Researcher: The target is the molybdopterin-dependent catalytic subunit of the DMSO/TMAO reductase YedYZ from Burkholderiales. The site offers greasy side chains on a helix and nearby loops, with charged residues of both signs scattered among them. How does a small helical protein cover the greasy parts without leaving those charges unanswered? These are the sequences.

Target: MKAATVLAEPTLSLSGHVPHPRQIDMAEIFQLKRRELGPTQVNCFTGRPVFSAQSYVGVRLIDLLDRSGFSSQPRSELKRCVVIAQGADDYQAIFSWNELYNADAGDGVLVVYERDGELLREPVGPLSLLATADRQLGPRHLRGLREIRVRLL

Starting binder, 73 residues: DEFSFPKDYTPLQQAFYLIYYFAKYGMEDSPDFKELAALAERIQKLSPKEQKKYRKLLKKYQRRFRRRLAKRQ

Predicted complex (target, then binder):
């Protein structure tokens, strides 16, 4: 597998209970508002260290969802929506509309494309996901993010 | 230099890389940024042979980025 091919080809699938299902490529992501994160420690749920980084750059998950018109839907439906991000090895991270849009933690759910000043490469990249308000980042740390599905429960 | 393409990038990857660097240095308001975004969309739909025709154009945008960056520093 060649790193150069991976950077050019990946798209992020955004589907499910959204007005405008779509594919989002890296060019569109790079045009969204950049969000920067300083030194970051990723630990397992038990607190055991996994890795660390000095910086990340990415975009809010909210900003990606809004590219599909997600938040324009009726509030009664949104309250019942679950956002499922899926990455490598079928790993999933799950969020509610309320957590993302009605809690302080939502601004800290980032889809990142840069770590320590460099673009992410396979298998970690081109996109990863971090829920930076979690006490331990490991359980919702998602590598190789390629799909976001919204489900109405 | 602070900016160069990885040696094995395709034209499409070069376009994406340029878009990233314009955004990184706060140049999103430049007409070049909008032109690059449109160019990337067009290149993505082309065959590999057709994409190769854009290498000179992408080098032009690279030079313009470097010039803009030099003015800021």
């Amino acid at each position: 597998m060649k790193a150069a091919t991976v950077l050019a080809e990946p798209t992020l699938s955004l589907s499910g209970h959204v007005p405008h299902p779509r594919q989002i490529d890296m060019a569109e992501i790079f045009q969204l508002k950049r969000r920067e994160l300083g030194p970051t420690q990723v630990n397992c749920f038990t607190g055991r260290p996994v890795f660390s980084a000095q910086s990340y750059v990415g975009v809010r998950l909210i900003d990606l969802l809004d590219r599909s018109g997600f938040s324009s839907q009726p509030r009664s439906e949104l309250k019942r929506c679950v956002v499922i991000a899926q990455g490598a090895d079928d790993y999933q991270a799950i969020f509610s509309w309320n957590e993302l849009y009605n809690a302080d933690a939502g601004d800290g759910v980032l889809v990142v494309y840069e770590r320590d000043g460099e673009l992410l490469r396979e298998p970690v990249g081109p996109l990863s996901l971090l829920a930076t308000a979690d006490r331990q980042l490991g359980p919702r740390h998602l590598r190789g993010l390629r799909e976001i599905r919204v489900r109405l429960l | 230099d602070e900016f160069s393409f990885p040696k094995d990038y395709t034209p499409l990857q070069q376009a994406f890389y340029l878009i990233y660097y314009f955004a990184k240095y706060g140049m999103e308001d430049s007409p070049d940024f909008k032109e690059l975004a449109a160019l990337a969309e067009r290149i993505q739909k082309l065959s590999p042979k057709e994409q190769k025709k854009y290498r000179k154009l992408l080098k032009k945008y690279q030079r313009r980025f470097r010039r803009r960056l030099a003015k800021r520093q």

Modeller: That is the balance to watch: apolar contact in some places, matched charge or hydrogen bonding in others. Structures and binding effects here are all computed estimates, and only experiment could confirm them. The starting binder has no pose that can be trusted, so it is the first reference, but its contacts can't be read.

Researcher: Begin with Tyr20→Phe, in the binder's first helix. It removes a hydroxyl and keeps the ring. Without a reliable pose, I can't say what Tyr20 touches. Would the binder bind better or worse after this mutation?

Modeller: Worse, by prediction, so the starting binder remains the reference. The variant has no dependable pose either, so the contacts can't explain the drop.

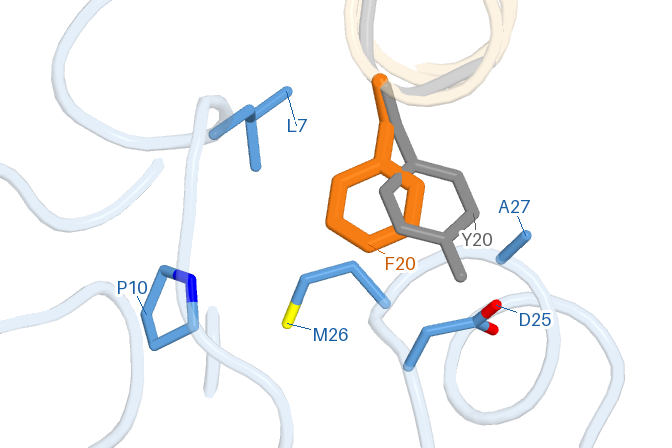
Tyr20→Phe, with the old side chain gray, the new one orange and target residues Leu7, Pro10, Asp25, Met26 and Ala27 blue; the old binder is laid onto the new pose. In every panel, a dashed line is a polar contact in that particular model; only those that persist from model to model count as bonds in the text.

Researcher: The next round pairs Asp8→Gly, in the loop before the first helix, with Leu12→Tyr, on that helix. One removes a negative charge, the other swaps an aliphatic side chain for a larger aromatic with a hydroxyl. The old contacts are still unknown. What's the predicted outcome?

Modeller: A reduction, and neither mutation is kept. The new pose is no more trustworthy than the old one, and since the two changes arrive together, the loss can't be assigned to either.

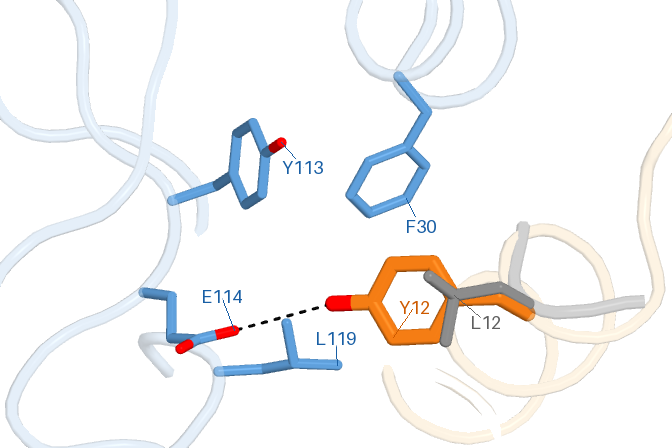
Leu12→Tyr near target residues Phe30, Tyr113, Glu114 and Leu119, with the old binder laid onto the new pose.

Researcher: Now Pro6→Glu, in the same loop. A rigid, uncharged residue gives way to a flexible acidic one, again with no readable contacts beforehand. Would that be a step backward for this binder?

Modeller: No, a large step forward in the predictions. Glu6 is carried into the new reference, which now has a pose worth reading. Yet Glu6 itself has no lasting contact with the target. Its benefit may come through the binder's own loop, since proline restricts the backbone and glutamate doesn't, but the contacts can't show that.

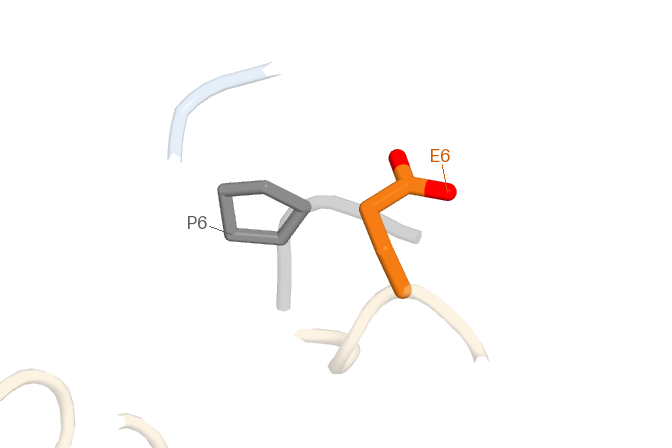
Pro6→Glu, with no target residue close enough to be drawn.

Researcher: With a pose to read, I see the binder's Tyr9, in the loop, resting against the target's Lys2. Is Tyr9→Arg likely to strengthen binding?

Modeller: No, it is predicted to weaken it greatly, and Tyr9 stays. The variant loses its reliable pose. Arginine gives up the aromatic ring and brings a positive charge towards a lysine, which probably makes it a poor substitute.

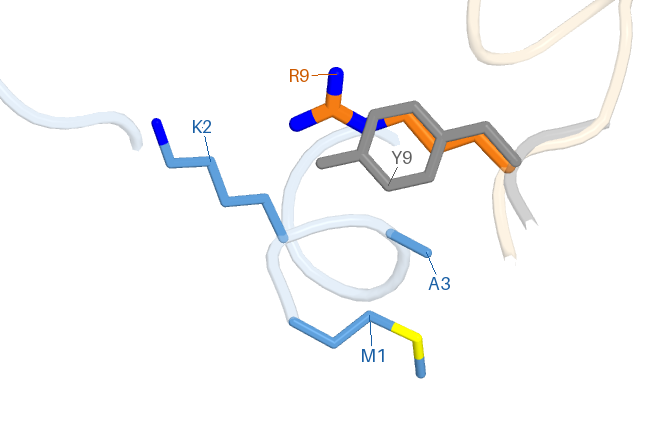
Tyr9→Arg near target residues Met1, Lys2 and Ala3, with the variant laid onto the earlier design's pose.

Researcher: Let me return to Tyr20→Phe, this time on the reference with Glu6. Tyr20 now sits against the target's Phe30, Tyr113 and Leu119, and hydrogen-bonds to Glu114. Better or worse without the hydroxyl?

Modeller: Far worse, according to the predictions, so Tyr20 stays. No trustworthy pose remains. Phenylalanine could still offer a ring to the greasy neighbours but can't make the hydrogen bond to Glu114, so the hydroxyl probably matters here.

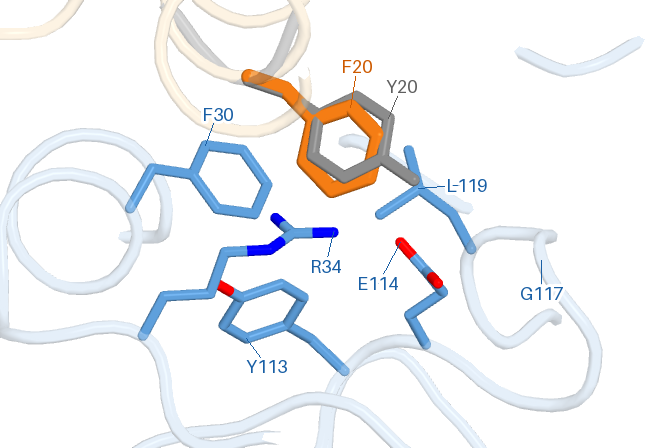
Tyr20→Phe near target residues Phe30, Arg34, Tyr113, Glu114, Gly117 and Leu119, with the variant laid onto the earlier design's pose.

Researcher: Then a double mutation: Tyr9→Ala and Tyr20→His. The first removes the ring beside Lys2. The second replaces the tyrosine that meets Phe30, Tyr113, Leu119 and Glu114 with a smaller, more polar ring. What binding outcome is expected?

Modeller: A severe reduction, and the reference is unchanged. The confident pose disappears again. Both positions lose tyrosine's size and hydroxyl, a plausible reason for the failure, but this round can't divide the blame.

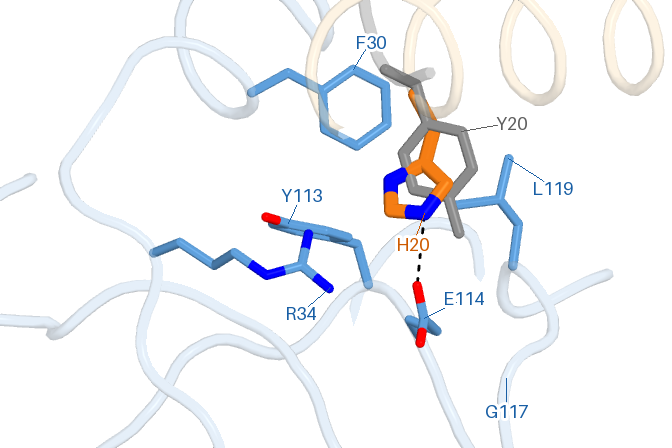
Tyr20→His near target residues Phe30, Arg34, Tyr113, Glu114, Gly117 and Leu119.

Researcher: On the second helix, the binder's Ala37 nestles against the target's Gln31. Ala37→Ser adds only a hydroxyl, which might suit a polar neighbour. Would it be a step backward?

Modeller: Yes, predicted binding worsens greatly, and Ala37 stays. Oddly, the contacts look richer: Ser37 hydrogen-bonds to Gln31, and the binder's Asp8 gains a salt bridge with Lys2. Nothing in that list explains the loss. It is a warning that an added polar contact needn't mean better predicted binding.

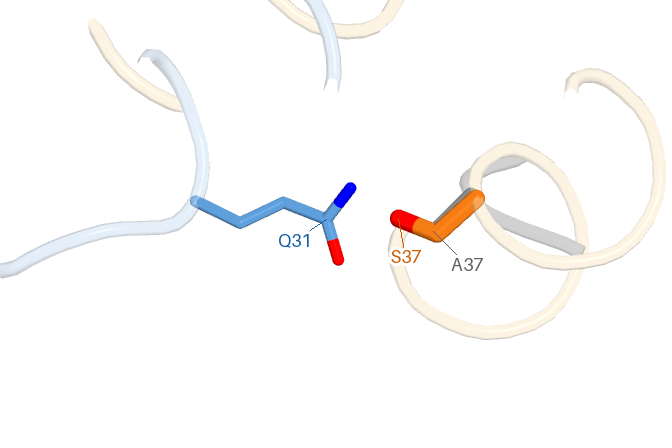
Ala37→Ser beside target residue Gln31.

Researcher: Tyr17, on the first helix, makes only slight contact with the target's Lys2 and Leu119. Is Tyr17→Trp, with its bigger aromatic surface, likely to strengthen binding?

Modeller: No, it probably weakens it, so Tyr17 is retained. Trp17 grazes Ala3 and Leu7 instead. The extra surface brings no firm contact, and these light touches don't account for the decline.

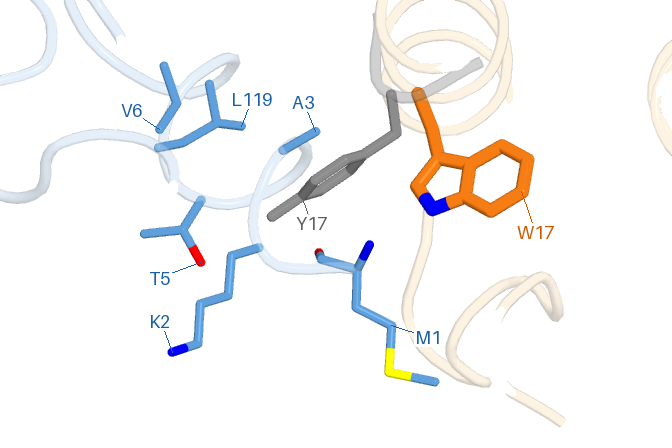
Tyr17→Trp near target residues Met1, Lys2, Ala3, Thr5, Val6 and Leu119.

Researcher: What about Tyr17→Phe, which keeps the ring size but drops the hydroxyl? The old residue still has just those glancing contacts with Lys2 and Leu119. Would the binder do better or worse?

Modeller: Much worse, by prediction, and Tyr17 remains. Phe17 also shifts to faint contact with Ala3 and Leu7, while the neighbouring Phe16 loses its contact with the target's Ala8. That lost contact may contribute, but the cause stays uncertain.

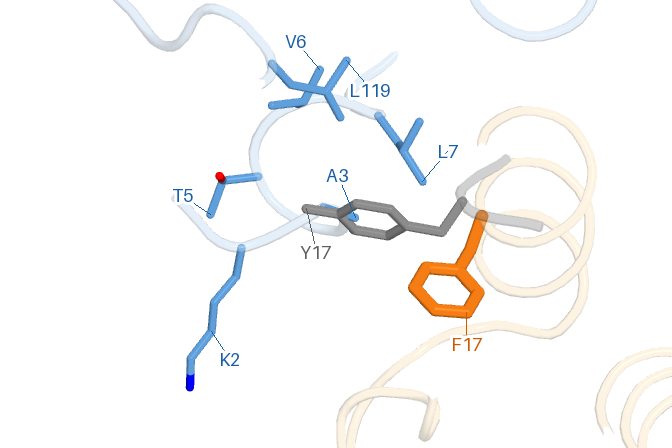
Tyr17→Phe near target residues Lys2, Ala3, Thr5, Val6, Leu7 and Leu119.

Researcher: Another pair: Tyr9→His and Ala23→Glu. Tyr9 lies on Lys2, while Ala23, on the first helix, lightly meets Phe30 and Arg34. A glutamate might like that arginine. What's the outcome?

Modeller: A large predicted reduction, so both mutations are dropped. No dependable pose survives, and no pairing with Arg34 can be claimed. Histidine is a smaller, more polar ring than tyrosine, and glutamate puts charge near Phe30. Either could hurt, but they aren't tested apart.

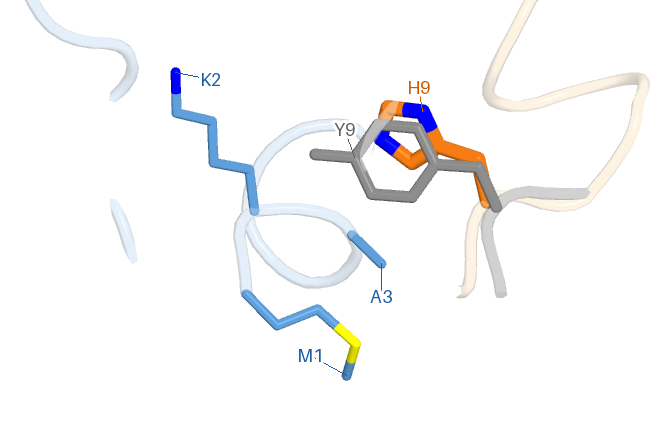
Tyr9→His near target residues Met1, Lys2 and Ala3, with the variant laid onto the earlier design's pose.

Researcher: Leu12 packs against the target's Ala8. Leu12→Met keeps the side chain apolar but makes it longer and more flexible. Would this be a step backward?

Modeller: Yes, a big one in the predictions, and Leu12 stays in the reference. The reliable pose goes, so no new contact can be described. Methionine's flexibility may make it a less settled partner for a small alanine, though that is only an inference.

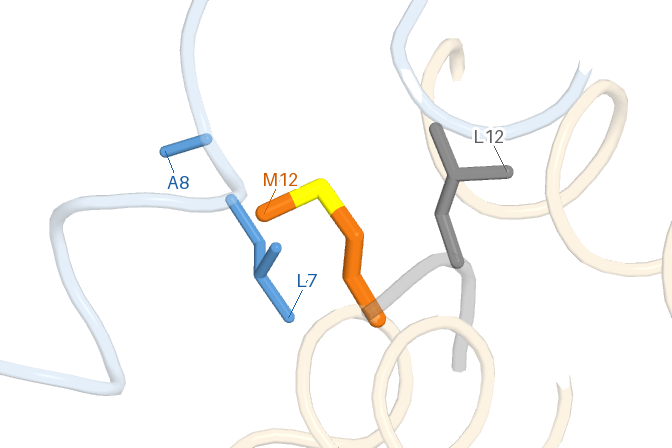
Leu12→Met near target residues Leu7 and Ala8.

Researcher: Next to consider is Phe16→Val. The phenylalanine covers a good deal: Leu7, Ala8, Asp25, Met26 and Ala27 on the target. Is a much smaller side chain likely to strengthen binding?

Modeller: Yes, it is predicted to improve it, and Val16 enters the reference. It holds on to Leu7, Met26 and Ala27 and picks up Phe30, while contact with Ala8 and Asp25 goes. The binder's Gln44 also loses a hydrogen bond to Asp25. A compact, branched apolar residue probably fits this greasy patch better than a bulky ring.

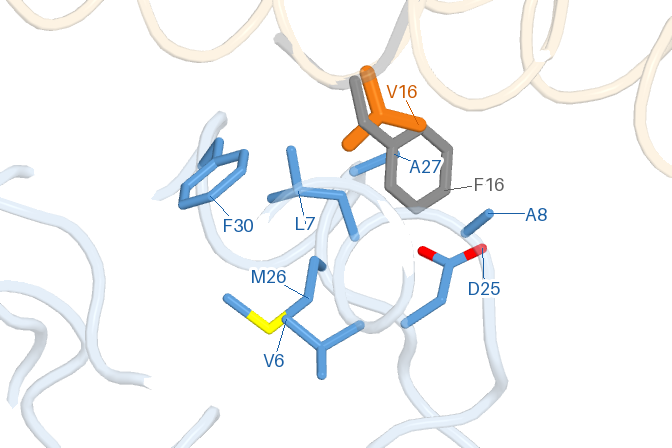
Phe16→Val near target residues Val6, Leu7, Ala8, Asp25, Met26, Ala27 and Phe30.

Researcher: Now Glu6→Val with Tyr20→Leu. Glu6 has no lasting target contact; Tyr20 still meets Phe30, Tyr113 and Leu119 and hydrogen-bonds to Glu114. Better or worse with two aliphatic residues?

Modeller: Far worse, the predictions say, and both old residues stay. The pose is no longer reliable. Leucine can't replace tyrosine's hydrogen bond to Glu114, which is a likely contributor, but the change at position 6 may matter too.

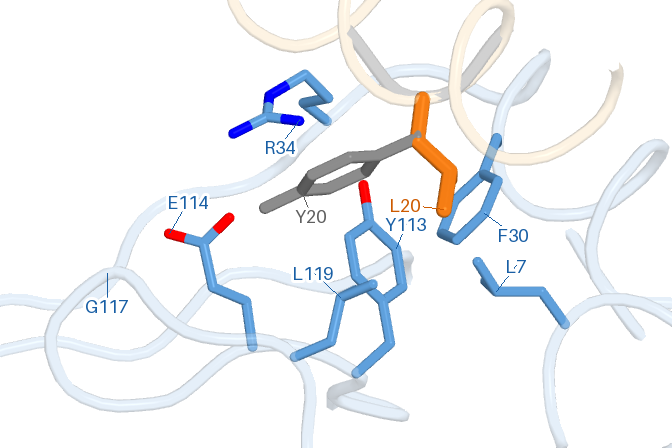
Tyr20→Leu near target residues Leu7, Phe30, Arg34, Tyr113, Glu114, Gly117 and Leu119, with the variant laid onto the earlier design's pose.

Researcher: The following pair is Gln13→Ile and Phe33→Gln. Gln13's side chain hydrogen-bonds to the backbone of the target's Ala4 and also touches Ala4 and Ala8. Phe33, on the second helix, sits against Gln31. What does exchanging polar for greasy, and greasy for polar, do?

Modeller: It causes a steep predicted reduction, and neither mutation is adopted. Isoleucine has no side-chain group to hydrogen-bond with Ala4's backbone, and glutamine lacks phenylalanine's aromatic surface. Both losses are plausible causes, but with no trustworthy pose they can't be separated.

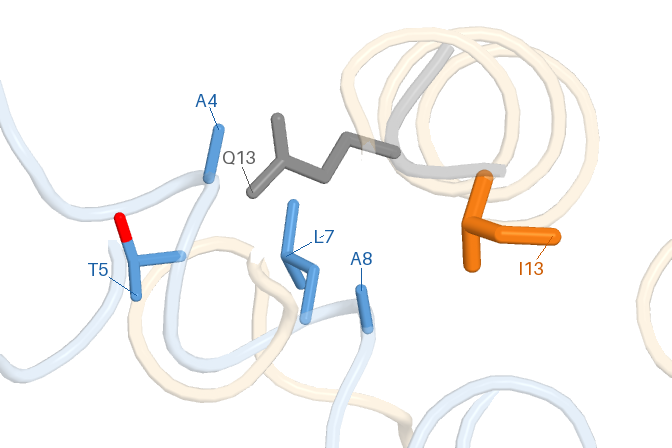
Gln13→Ile near target residues Ala4, Thr5, Leu7 and Ala8, with the variant laid onto the earlier design's pose.

Researcher: Suppose Val16→Trp joins Ile19→Gln. Val16 packs on Leu7, Met26, Ala27 and Phe30; Ile19 lightly touches Ala27, Phe30 and Gln31. Is this a step backward?

Modeller: Yes, a large one by prediction, so Val16 and Ile19 remain. The confident pose is lost. Tryptophan may be too bulky where valine fits, and glutamine puts a polar group near apolar neighbours, but the separate effects are unknown.

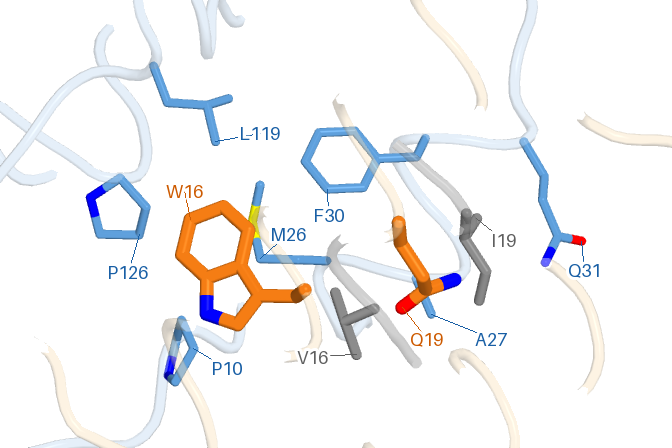
Val16→Trp and Ile19→Gln near target residues Pro10, Met26, Ala27, Phe30, Gln31, Leu119 and Pro126.

Researcher: Leu12→Tyr comes up again, now with Phe65→Leu on the third helix. Leu12 still packs on Ala8, while Phe65 has no lasting target contact. Is the pair likely to strengthen binding?

Modeller: Yes, a predicted improvement, and both mutations join the reference. Tyr12 hydrogen-bonds to the target's Asp25, and the binder's Gln44 regains its own hydrogen bond there. Leu65 still makes no steady contact. Answering Asp25's charge is a reasonable explanation, though the share owed to Leu65 is unknown.

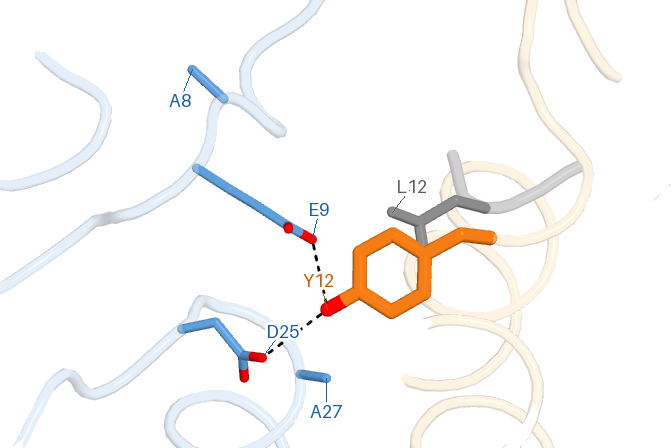
Leu12→Tyr near target residues Ala8, Glu9, Asp25 and Ala27.

Researcher: Consider Tyr25→His plus Gln44→Lys. Tyr25, on the first helix, has no lasting target contact. Gln44, on the second, hydrogen-bonds to Asp25. Better or worse?

Modeller: Better, according to the predictions, and both are carried forward. Lys44 forms a salt bridge with Asp25, while His25 remains without steady contact. Opposite charges probably suit this spot better than a neutral amide, but His25's contribution isn't isolated.

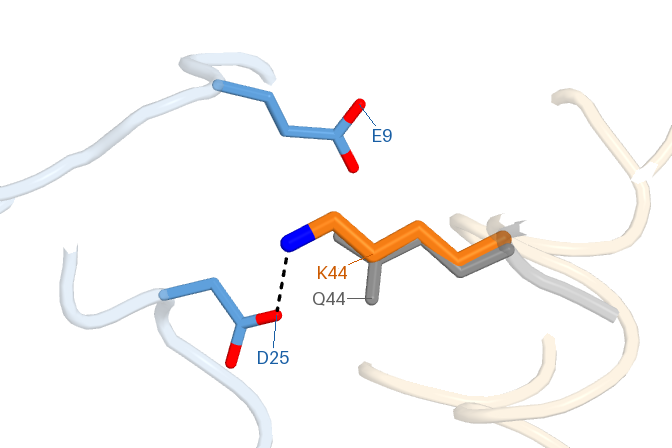
Gln44→Lys near target residues Glu9 and Asp25.

Researcher: And Gln14→Met with Leu58→Ile, on the first and third helices? Neither old residue has a lasting target contact. What's the binding outcome?

Modeller: No meaningful shift is predicted, so the reference keeps Gln14 and Leu58. The new residues don't engage the target steadily either, which fits the flat result.

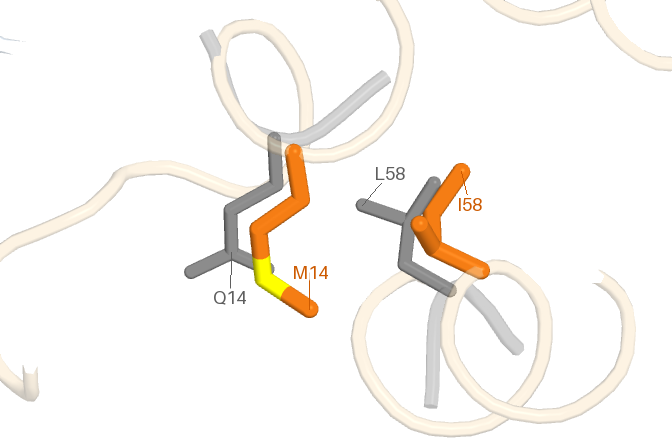
Gln14→Met and Leu58→Ile, with no target residue close enough to be drawn.

Researcher: Which design stands as the overall best?

Modeller: The reference from the round that adds His25 and Lys44. It also carries Glu6, Tyr12, Val16 and Leu65, and is predicted to bind far better than the start, with a confident interface.

Best design: DEFSFEKDYTPYQQAVYLIYYFAKHGMEDSPDFKELAALAERIKKLSPKEQKKYRKLLKKYQRRLRRRLAKRQ

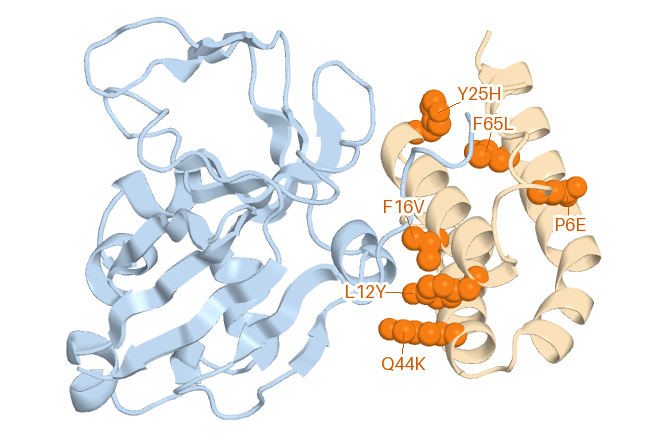
The whole final complex, with the target pale blue, the binder pale orange and the side chains that differ from the start as orange spheres.

Researcher: So what does this target want from a binder?

Modeller: The predictions favor a greasy centre with polar and charged partners around it. At position 16, a compact apolar side chain suits Met26, Ala27 and Phe30; valine beats phenylalanine, and tryptophan fails alongside another change. Position 20 wants tyrosine, whose ring meets Phe30, Tyr113 and Leu119 while its hydroxyl serves Glu114. Losing that hydroxyl alone is costly.

Position 9 also favors tyrosine, which in the best design rests on Ala3 and Leu7. Arginine fails there by itself; alanine and histidine fail only in pairs. On the second helix, Phe33 and Ala37 lie against Gln31. Keep the alanine, since even serine is predicted to hurt; the case for Phe33 rests on a paired change.

Researcher: And the charges?

Modeller: Asp25 favors a hydrogen bond from Tyr12 and a positive charge at Lys44, though both arrive with companion mutations. Lys24, never varied, pairs with Glu114, hydrogen-bonds to Gly117's backbone and packs along Arg34, so it looks worth keeping. Glu41, also untested, places a like charge near Asp25 and is a possible weak point. Avoid extra bulk at position 16 and positive charge at position 9, and don't assume that one more hydrogen bond helps. Glu6 deserves keeping too, even though its large predicted benefit has no visible contact behind it.